# Editing a minibinder against an Lrp/AsnC family regulator

A glutamate, with a second glutamate right beside it, puts a patch of negative charge on one helix of this target, an Lrp/AsnC family transcriptional regulator from Alteromonadales. That helix, a short loop and a beta strand make up the site for a 64-residue minibinder. All structures and binding outcomes here come from computation, not measurement.

The target sequence: MNVDKKDKEILELLIKNARISVAEISRQVHLARTTVQERIARLESKNIIKGYTTIVSHFDEPSYLTAMVGLSVETKAFDQLVATLQAIPEVTRCLATSGGYDLCLEVYVSNINKLEEVLAMLGTLKGVNKTDSNIVLNSYFQR

The starting binder: SNTKEMRIHAVNPPEALIRALAAIIVRRQRELLRPERIEMEHRVFFSKRTGLWHFELTIIIFLN

The two are predicted to dock like this:
């Protein structure tokens, strides 16, 4: 990957504010606007910039729920379990963690009945000895 | 192993929600796992760290 120091500076600005103007980037990194445009286009074409997204609040959907779920898992079941979890659309993250649990999941559902279904199903998976679910109260920020 | 454990934490939930969730989960576990027995307990406590009431539901499932 041929990402030089100026490319890294441009990336940091875009990470901080994806709506930053080329003119503002140009001024901050001391490159001509056309050079900034060319560098951004190259970073996109090489899939170093994989995309842009908008983070939206659920301001009118109070029933949406997130739970963080820790799983204690038998060692031999680990790979099969990860594959099974990949097929569950409500499981939006699956992380191997150090500490008291082997996996940490993020579960995102539209209502409490759906949350029950997912949590109950997780408790039945082969190799899962213990689940520990924490229902998320607030998301204060996300970077 | 002959046991499975499920623990669910909620902060300041509506009281009816906790009862409904506990009942539904226990019924679902009986259907899916056909266990020898299920034990359930809950704790209610105030956390100085959060300044809120916490509910903790623990379900222990004893398999055949």

Edits always refer to the binder. Each variant is built on and compared with the parent sequence, meaning the best design up to that point. The first parent is the starting binder, which has no reliably modelled position on the target.

## M6L + L33I

The short version for M6L + L33I: worse predicted binding. The binder's first strand trades flexible Met6 for leucine, and its helix takes a beta-branched isoleucine at 33. Neither version docks convincingly, so contacts cannot explain the decline.

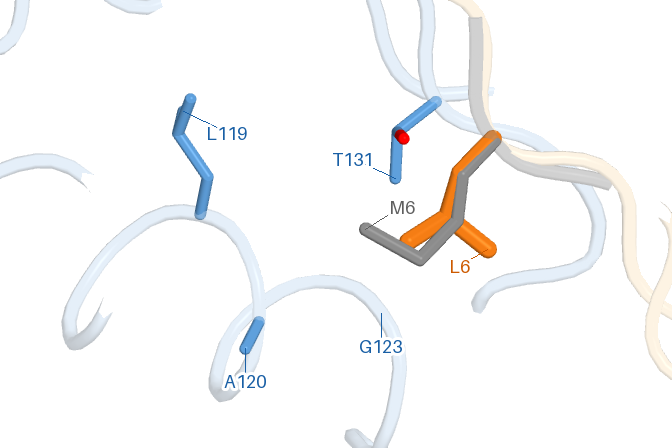
M6L near target Leu119, Ala120, Gly123 and Thr131, with the old side chain gray, the new one orange and target residues blue. These views use one predicted model apiece and draw its polar contacts as dashes; the discussion ignores those that don't recur across predictions.

## R7D + I8L

Predicted affinity following R7D + I8L turns out lower. The pair reverses a charge and reshapes a hydrophobic side chain in the first strand. Aspartate and leucine generally suit strands less well than the residues they replace, though without a reliable pose that explanation is a guess.

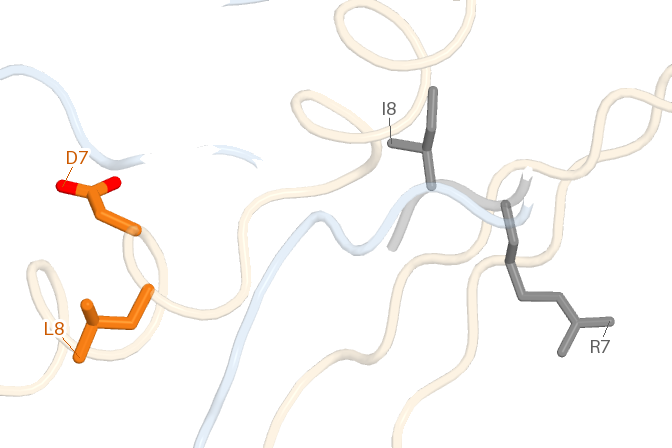
R7D + I8L, with the old binder overlaid on the new pose and no target residue near enough to draw.

## V11L + R28Q

Carrying V11L + R28Q, the design is expected to be a weaker binder than the parent sequence. Strand position 11 grows slightly and helix position 28 loses its positive charge. The docking stays uncertain, and neither edit can be singled out.

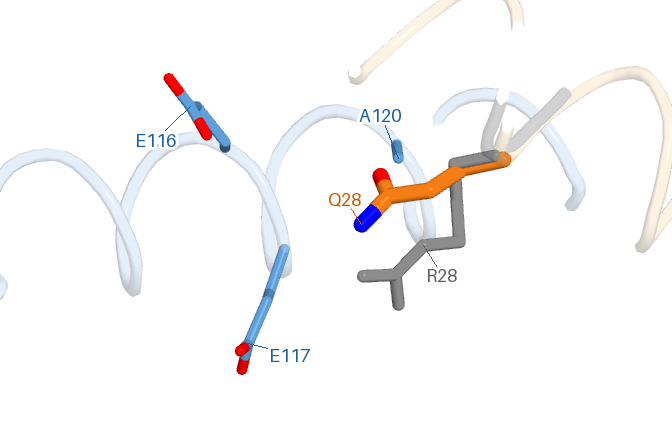
R28Q near target Glu116, Glu117 and Ala120.

## M6F + L32I

The predicted effect of M6F + L32I on binding is negative. A rigid ring enters the first strand, and the helix gains an isoleucine, usually a poorer helix former than leucine. Either could cost something, but there are no dependable contacts to consult.

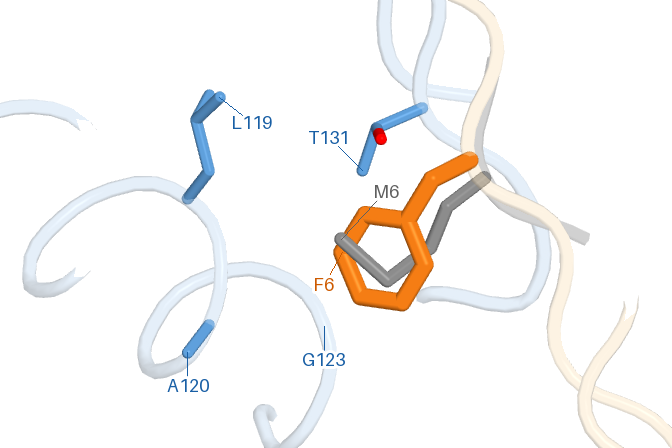
M6F near target Leu119, Ala120, Gly123 and Thr131.

## L52I

Should L52I be made, recognition of the target is expected to continue about unaltered. This swap of isomers in the binder's third strand leaves the pose unresolved, and the parent stays.

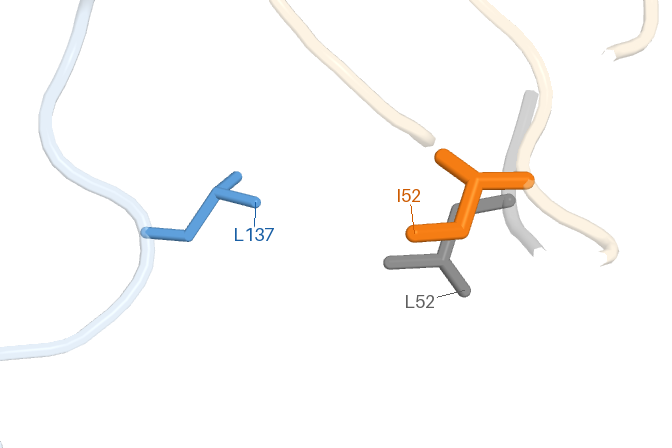
L52I near target Leu137.

## T3N + E5Q

In the T3N + E5Q variant, the modelled interaction is roughly preserved. Both first-strand positions become amides, removing a negative charge at 5, and the binder still finds no definite placement.

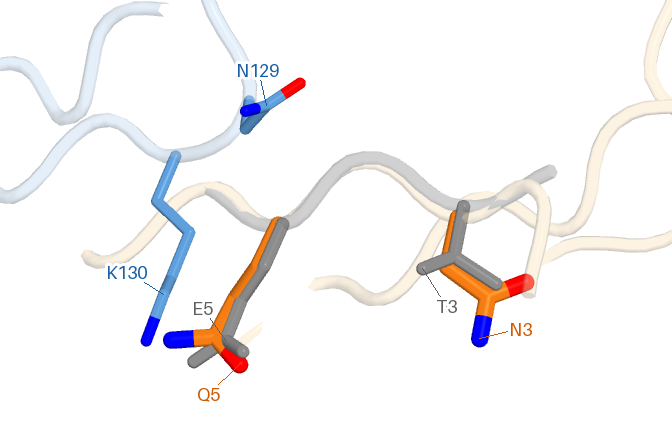
T3N + E5Q near target Asn129 and Lys130.

## K4Y + R7N

The short version for K4Y + R7N: binding is expected to weaken. Two long, positive side chains in the first strand give way to a neutral ring and a short amide. With both complexes uncertain, the loss cannot be traced to a contact.

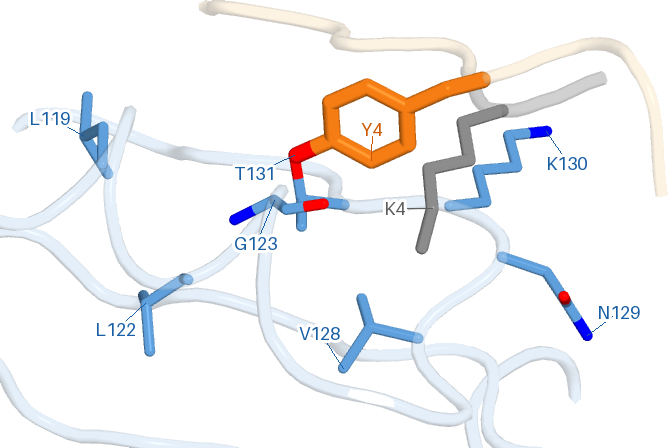
K4Y near target residues including Gly123, Val128 and Asn129.

## S1L

Computed affinity following S1L turns out essentially unchanged. A hydrophobic side chain on the binder's N-terminal loop does nothing evident to settle the docking.

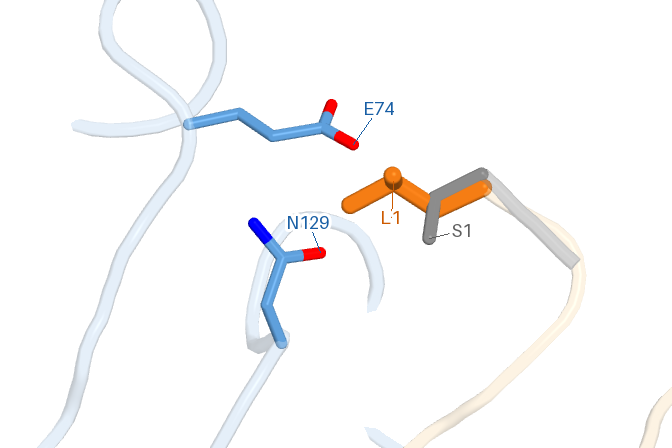
S1L near target Glu74 and Asn129.

## M6L + L52Y

Carrying M6L + L52Y, the design is predicted to be a weaker binder than the parent sequence. Leucine returns at 6, now with a tyrosine in the third strand, and the pose remains unclear. Each variant replacing Met6 has fared worse, but each carries a second edit, so the case for methionine is only suggestive.

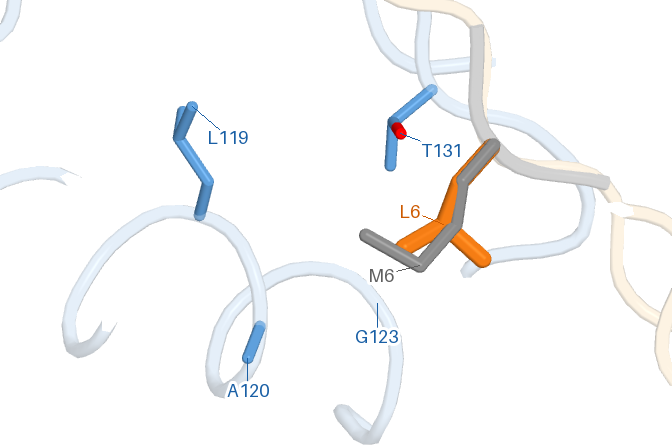
M6L near target Leu119, Ala120, Gly123 and Thr131.

## V11I

The predicted effect of V11I on binding is about neutral. It adds one carbon to a beta-branched residue in the first strand without establishing a pose. The starting binder remains the parent.

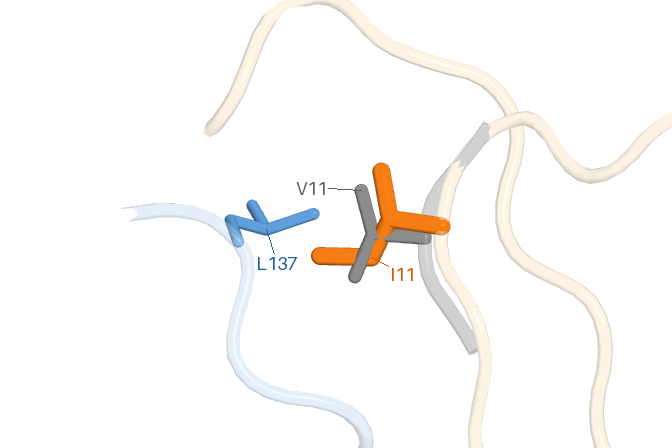
V11I near target Leu137.

## I24Q

Should I24Q be made, recognition of the target is predicted to improve. The binder now takes a credible position, with Gln24 on its helix resting against target Glu116. A polar amide is plausibly a better neighbor for that carboxylate than a greasy isoleucine. I24Q is carried forward.

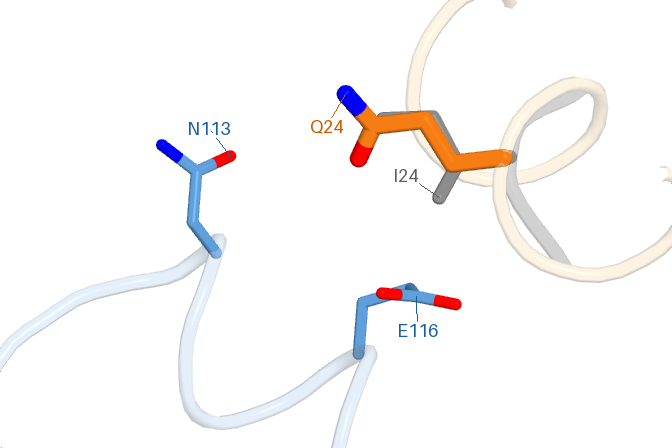
I24Q near target Asn113 and Glu116.

## R28K

In the R28K variant, the modelled interaction is largely preserved. Binder Arg28 lies against target Glu116 and Ala120 and forms a salt bridge with the glutamate. Lysine keeps only the Ala120 contact, and binder Ile8 also slips off target Leu119. Since these losses cost so little, the salt bridge from 28 appears dispensable. The parent stays.

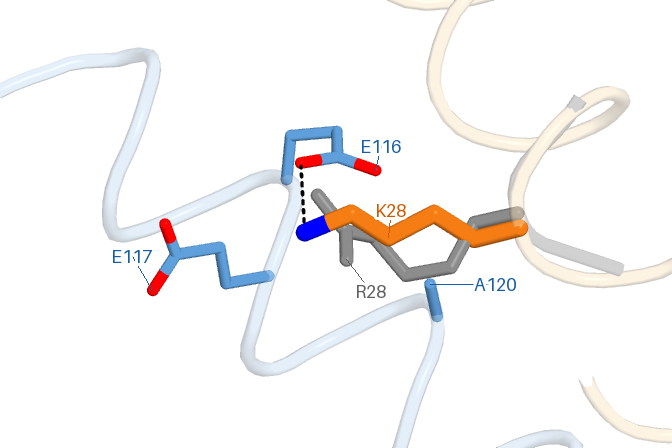
R28K near target Glu116, Glu117 and Ala120.

## R28V + L32V

The short version for R28V + L32V: better predicted binding. Val28 gives up arginine's contact and salt bridge with target Glu116 but still touches Ala120, while Val32 meets target Thr124 just as leucine did. Elsewhere, binder Ile25 reaches target Ala120, and binder Ile8 loses target Leu119.

Shorter side chains may let the two helices nestle together around the small alanine, although the credit cannot be divided between the edits. Both join the parent sequence.

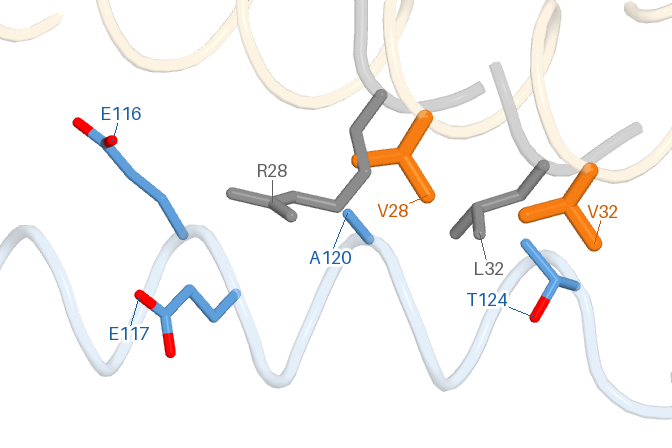
R28V + L32V near target Glu116, Glu117, Ala120 and Thr124.

## T3L + K4Y

Predicted affinity following T3L + K4Y turns out far lower. In the parent, binder Thr3 only grazes target Asn129, whereas Lys4 hydrogen-bonds to the backbone of target Gly123, Leu125 and Val128, where the helix ends in a loop. The variant has no trustworthy pose. Losing the lysine is the likelier cause, though this pair does not isolate it.

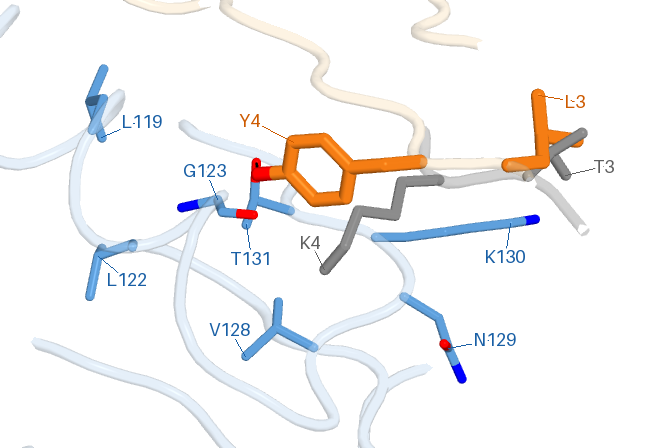
T3L + K4Y near target residues including Gly123, Val128 and Asn129.

## K4M

Carrying K4M, the design is expected to be a much weaker binder than the parent sequence. Methionine touches target Gly123 and Asn129 but cannot supply lysine's hydrogen bonds, and binder Leu33 loses contact with target Thr124.

This edit isolates position 4. The end of a helix exposes backbone carbonyls, which suit a positively charged hydrogen-bond donor. Methionine has similar reach, so the ammonium tip seems to be what matters. Lys4 stays.

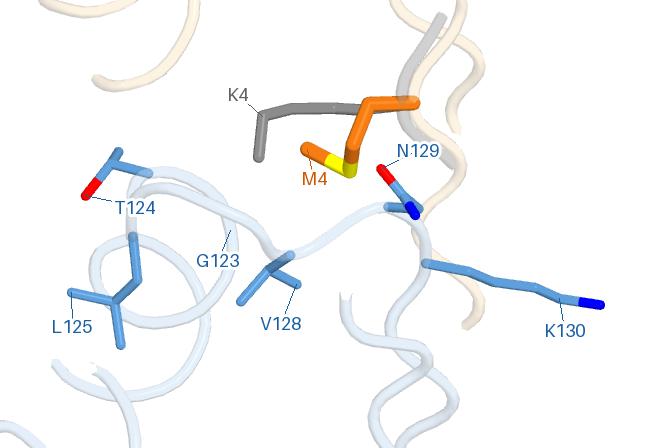
K4M near target Gly123, Thr124, Leu125, Val128, Asn129 and Lys130.

## P14D + Q24R

The predicted effect of P14D + Q24R on binding is positive. Where Gln24 simply rested against target Glu116, arginine forms a salt bridge with it, hydrogen-bonds to Asn113 and lies against Ile112. Binder loop position 14 has no persistent target contact as either proline or aspartate.

The pose shifts too. Binder Ile8 regains target Leu119 and binder Asn12 meets target Leu137, while binder Leu17 leaves target Ile112. Lys4 trades its backbone bonds with target Gly123 and Val128 for one with Thr124.

Arginine's long stem and charged tip suit this mix of greasy, polar and acidic neighbors, making it the probable contributor, but an indirect effect of Asp14 cannot be excluded. Both edits are kept.

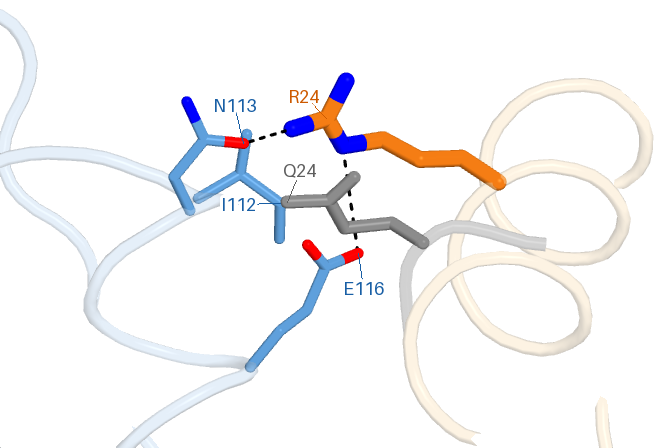
Q24R near target Ile112, Asn113 and Glu116, with the old binder overlaid on the new pose.

## V32L

Should V32L be made, recognition of the target is expected to improve greatly. In the shifted pose, binder Val32 touches only target Ala120. Leucine extends across Glu116 and Glu117 as well, and binder Lys4 recovers its bond to the backbone of target Val128.

The extra reach probably lets leucine cover the glutamates' carbon stems, and it is also a better helix former. This restores the starting residue, suggesting that the earlier gain from R28V + L32V came from Val28 or depended on the earlier pose. Leu32 is carried forward.

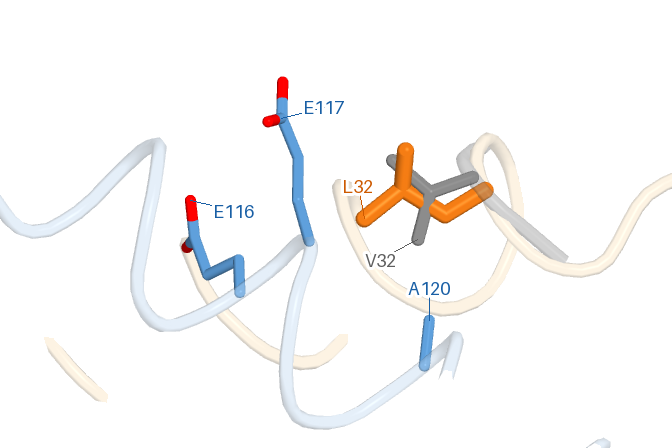
V32L near target Glu116, Glu117 and Ala120.

## K4N + H9W

In the K4N + H9W variant, the modelled interaction is sharply weakened. The parent's Lys4 bonds to the backbone of target Leu125 and Val128. Its His9 hydrogen-bonds to target Asp132, lies against Asn134 and pairs backbone to backbone with Ser133 and Ile135.

After the edits, no reliable pose remains. Asparagine is short and uncharged, and tryptophan may be too bulky for histidine's polar niche, so either could be responsible. Neither is kept.

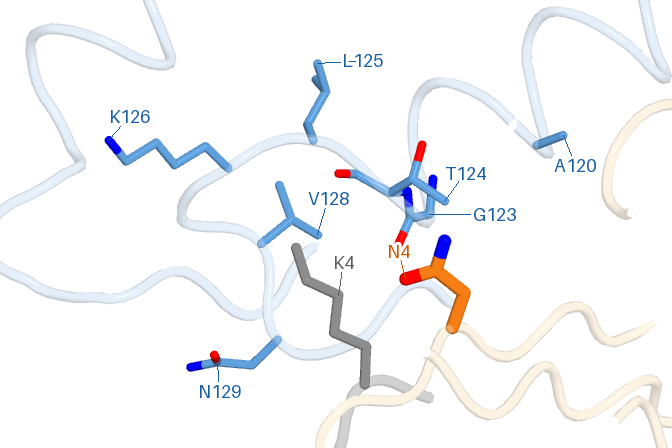
K4N near target residues including Gly123, Leu125 and Val128, with the variant overlaid on the earlier design's pose.

## The final design

The best design is the V32L variant: SNTKEMRIHAVNPDEALIRALAARIVRVQRELLRPERIEMEHRVFFSKRTGLWHFELTIIIFLN

It differs from the start by P14D + I24R + R28V. Its interface is modelled with confidence, and its predicted binding is far better than that of the starting binder.

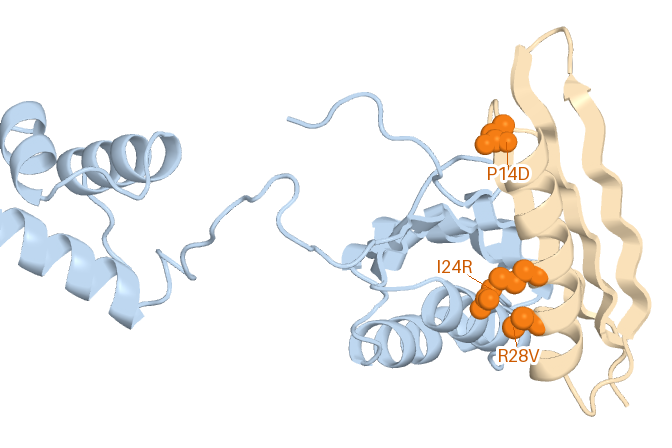
The whole final complex, with the target pale blue, the binder pale orange and side chains that differ from the start as orange spheres.

## What this target wants

The predictions favor a binder that pairs a strand with the target's strand and lays a helix along its helix. Binder Glu5, Arg7 and His9 make backbone bonds with target Asn129, Thr131, Ser133 and Ile135. Their side chains match polar neighbors, with Glu5 forming a salt bridge to target Lys130 and His9 bonding to Asp132. Between them, hydrophobic Met6 meets target Gly123, and Ile8 meets Leu119 and Ile135. These roles come from the final model, as none was tested by a lone edit.

On the binder's helix, the models prefer a long, positive side chain at 24 for target Ile112, Asn113 and Glu116, accept a compact valine at 28, and strongly favor leucine at 32 across Glu116, Glu117 and Ala120. Binder Gln29 bonds to the backbone of target Glu116, while Leu21 and Leu33 cover target Leu137 and Ala120 respectively.

The predictions argue against isoleucine at 24, against shortening Leu32 in the final pose, and above all against replacing binder Lys4. Every variant without that lysine is predicted to bind worse, which points to a long, charged donor as the partner for the backbone at the end of the target's helix.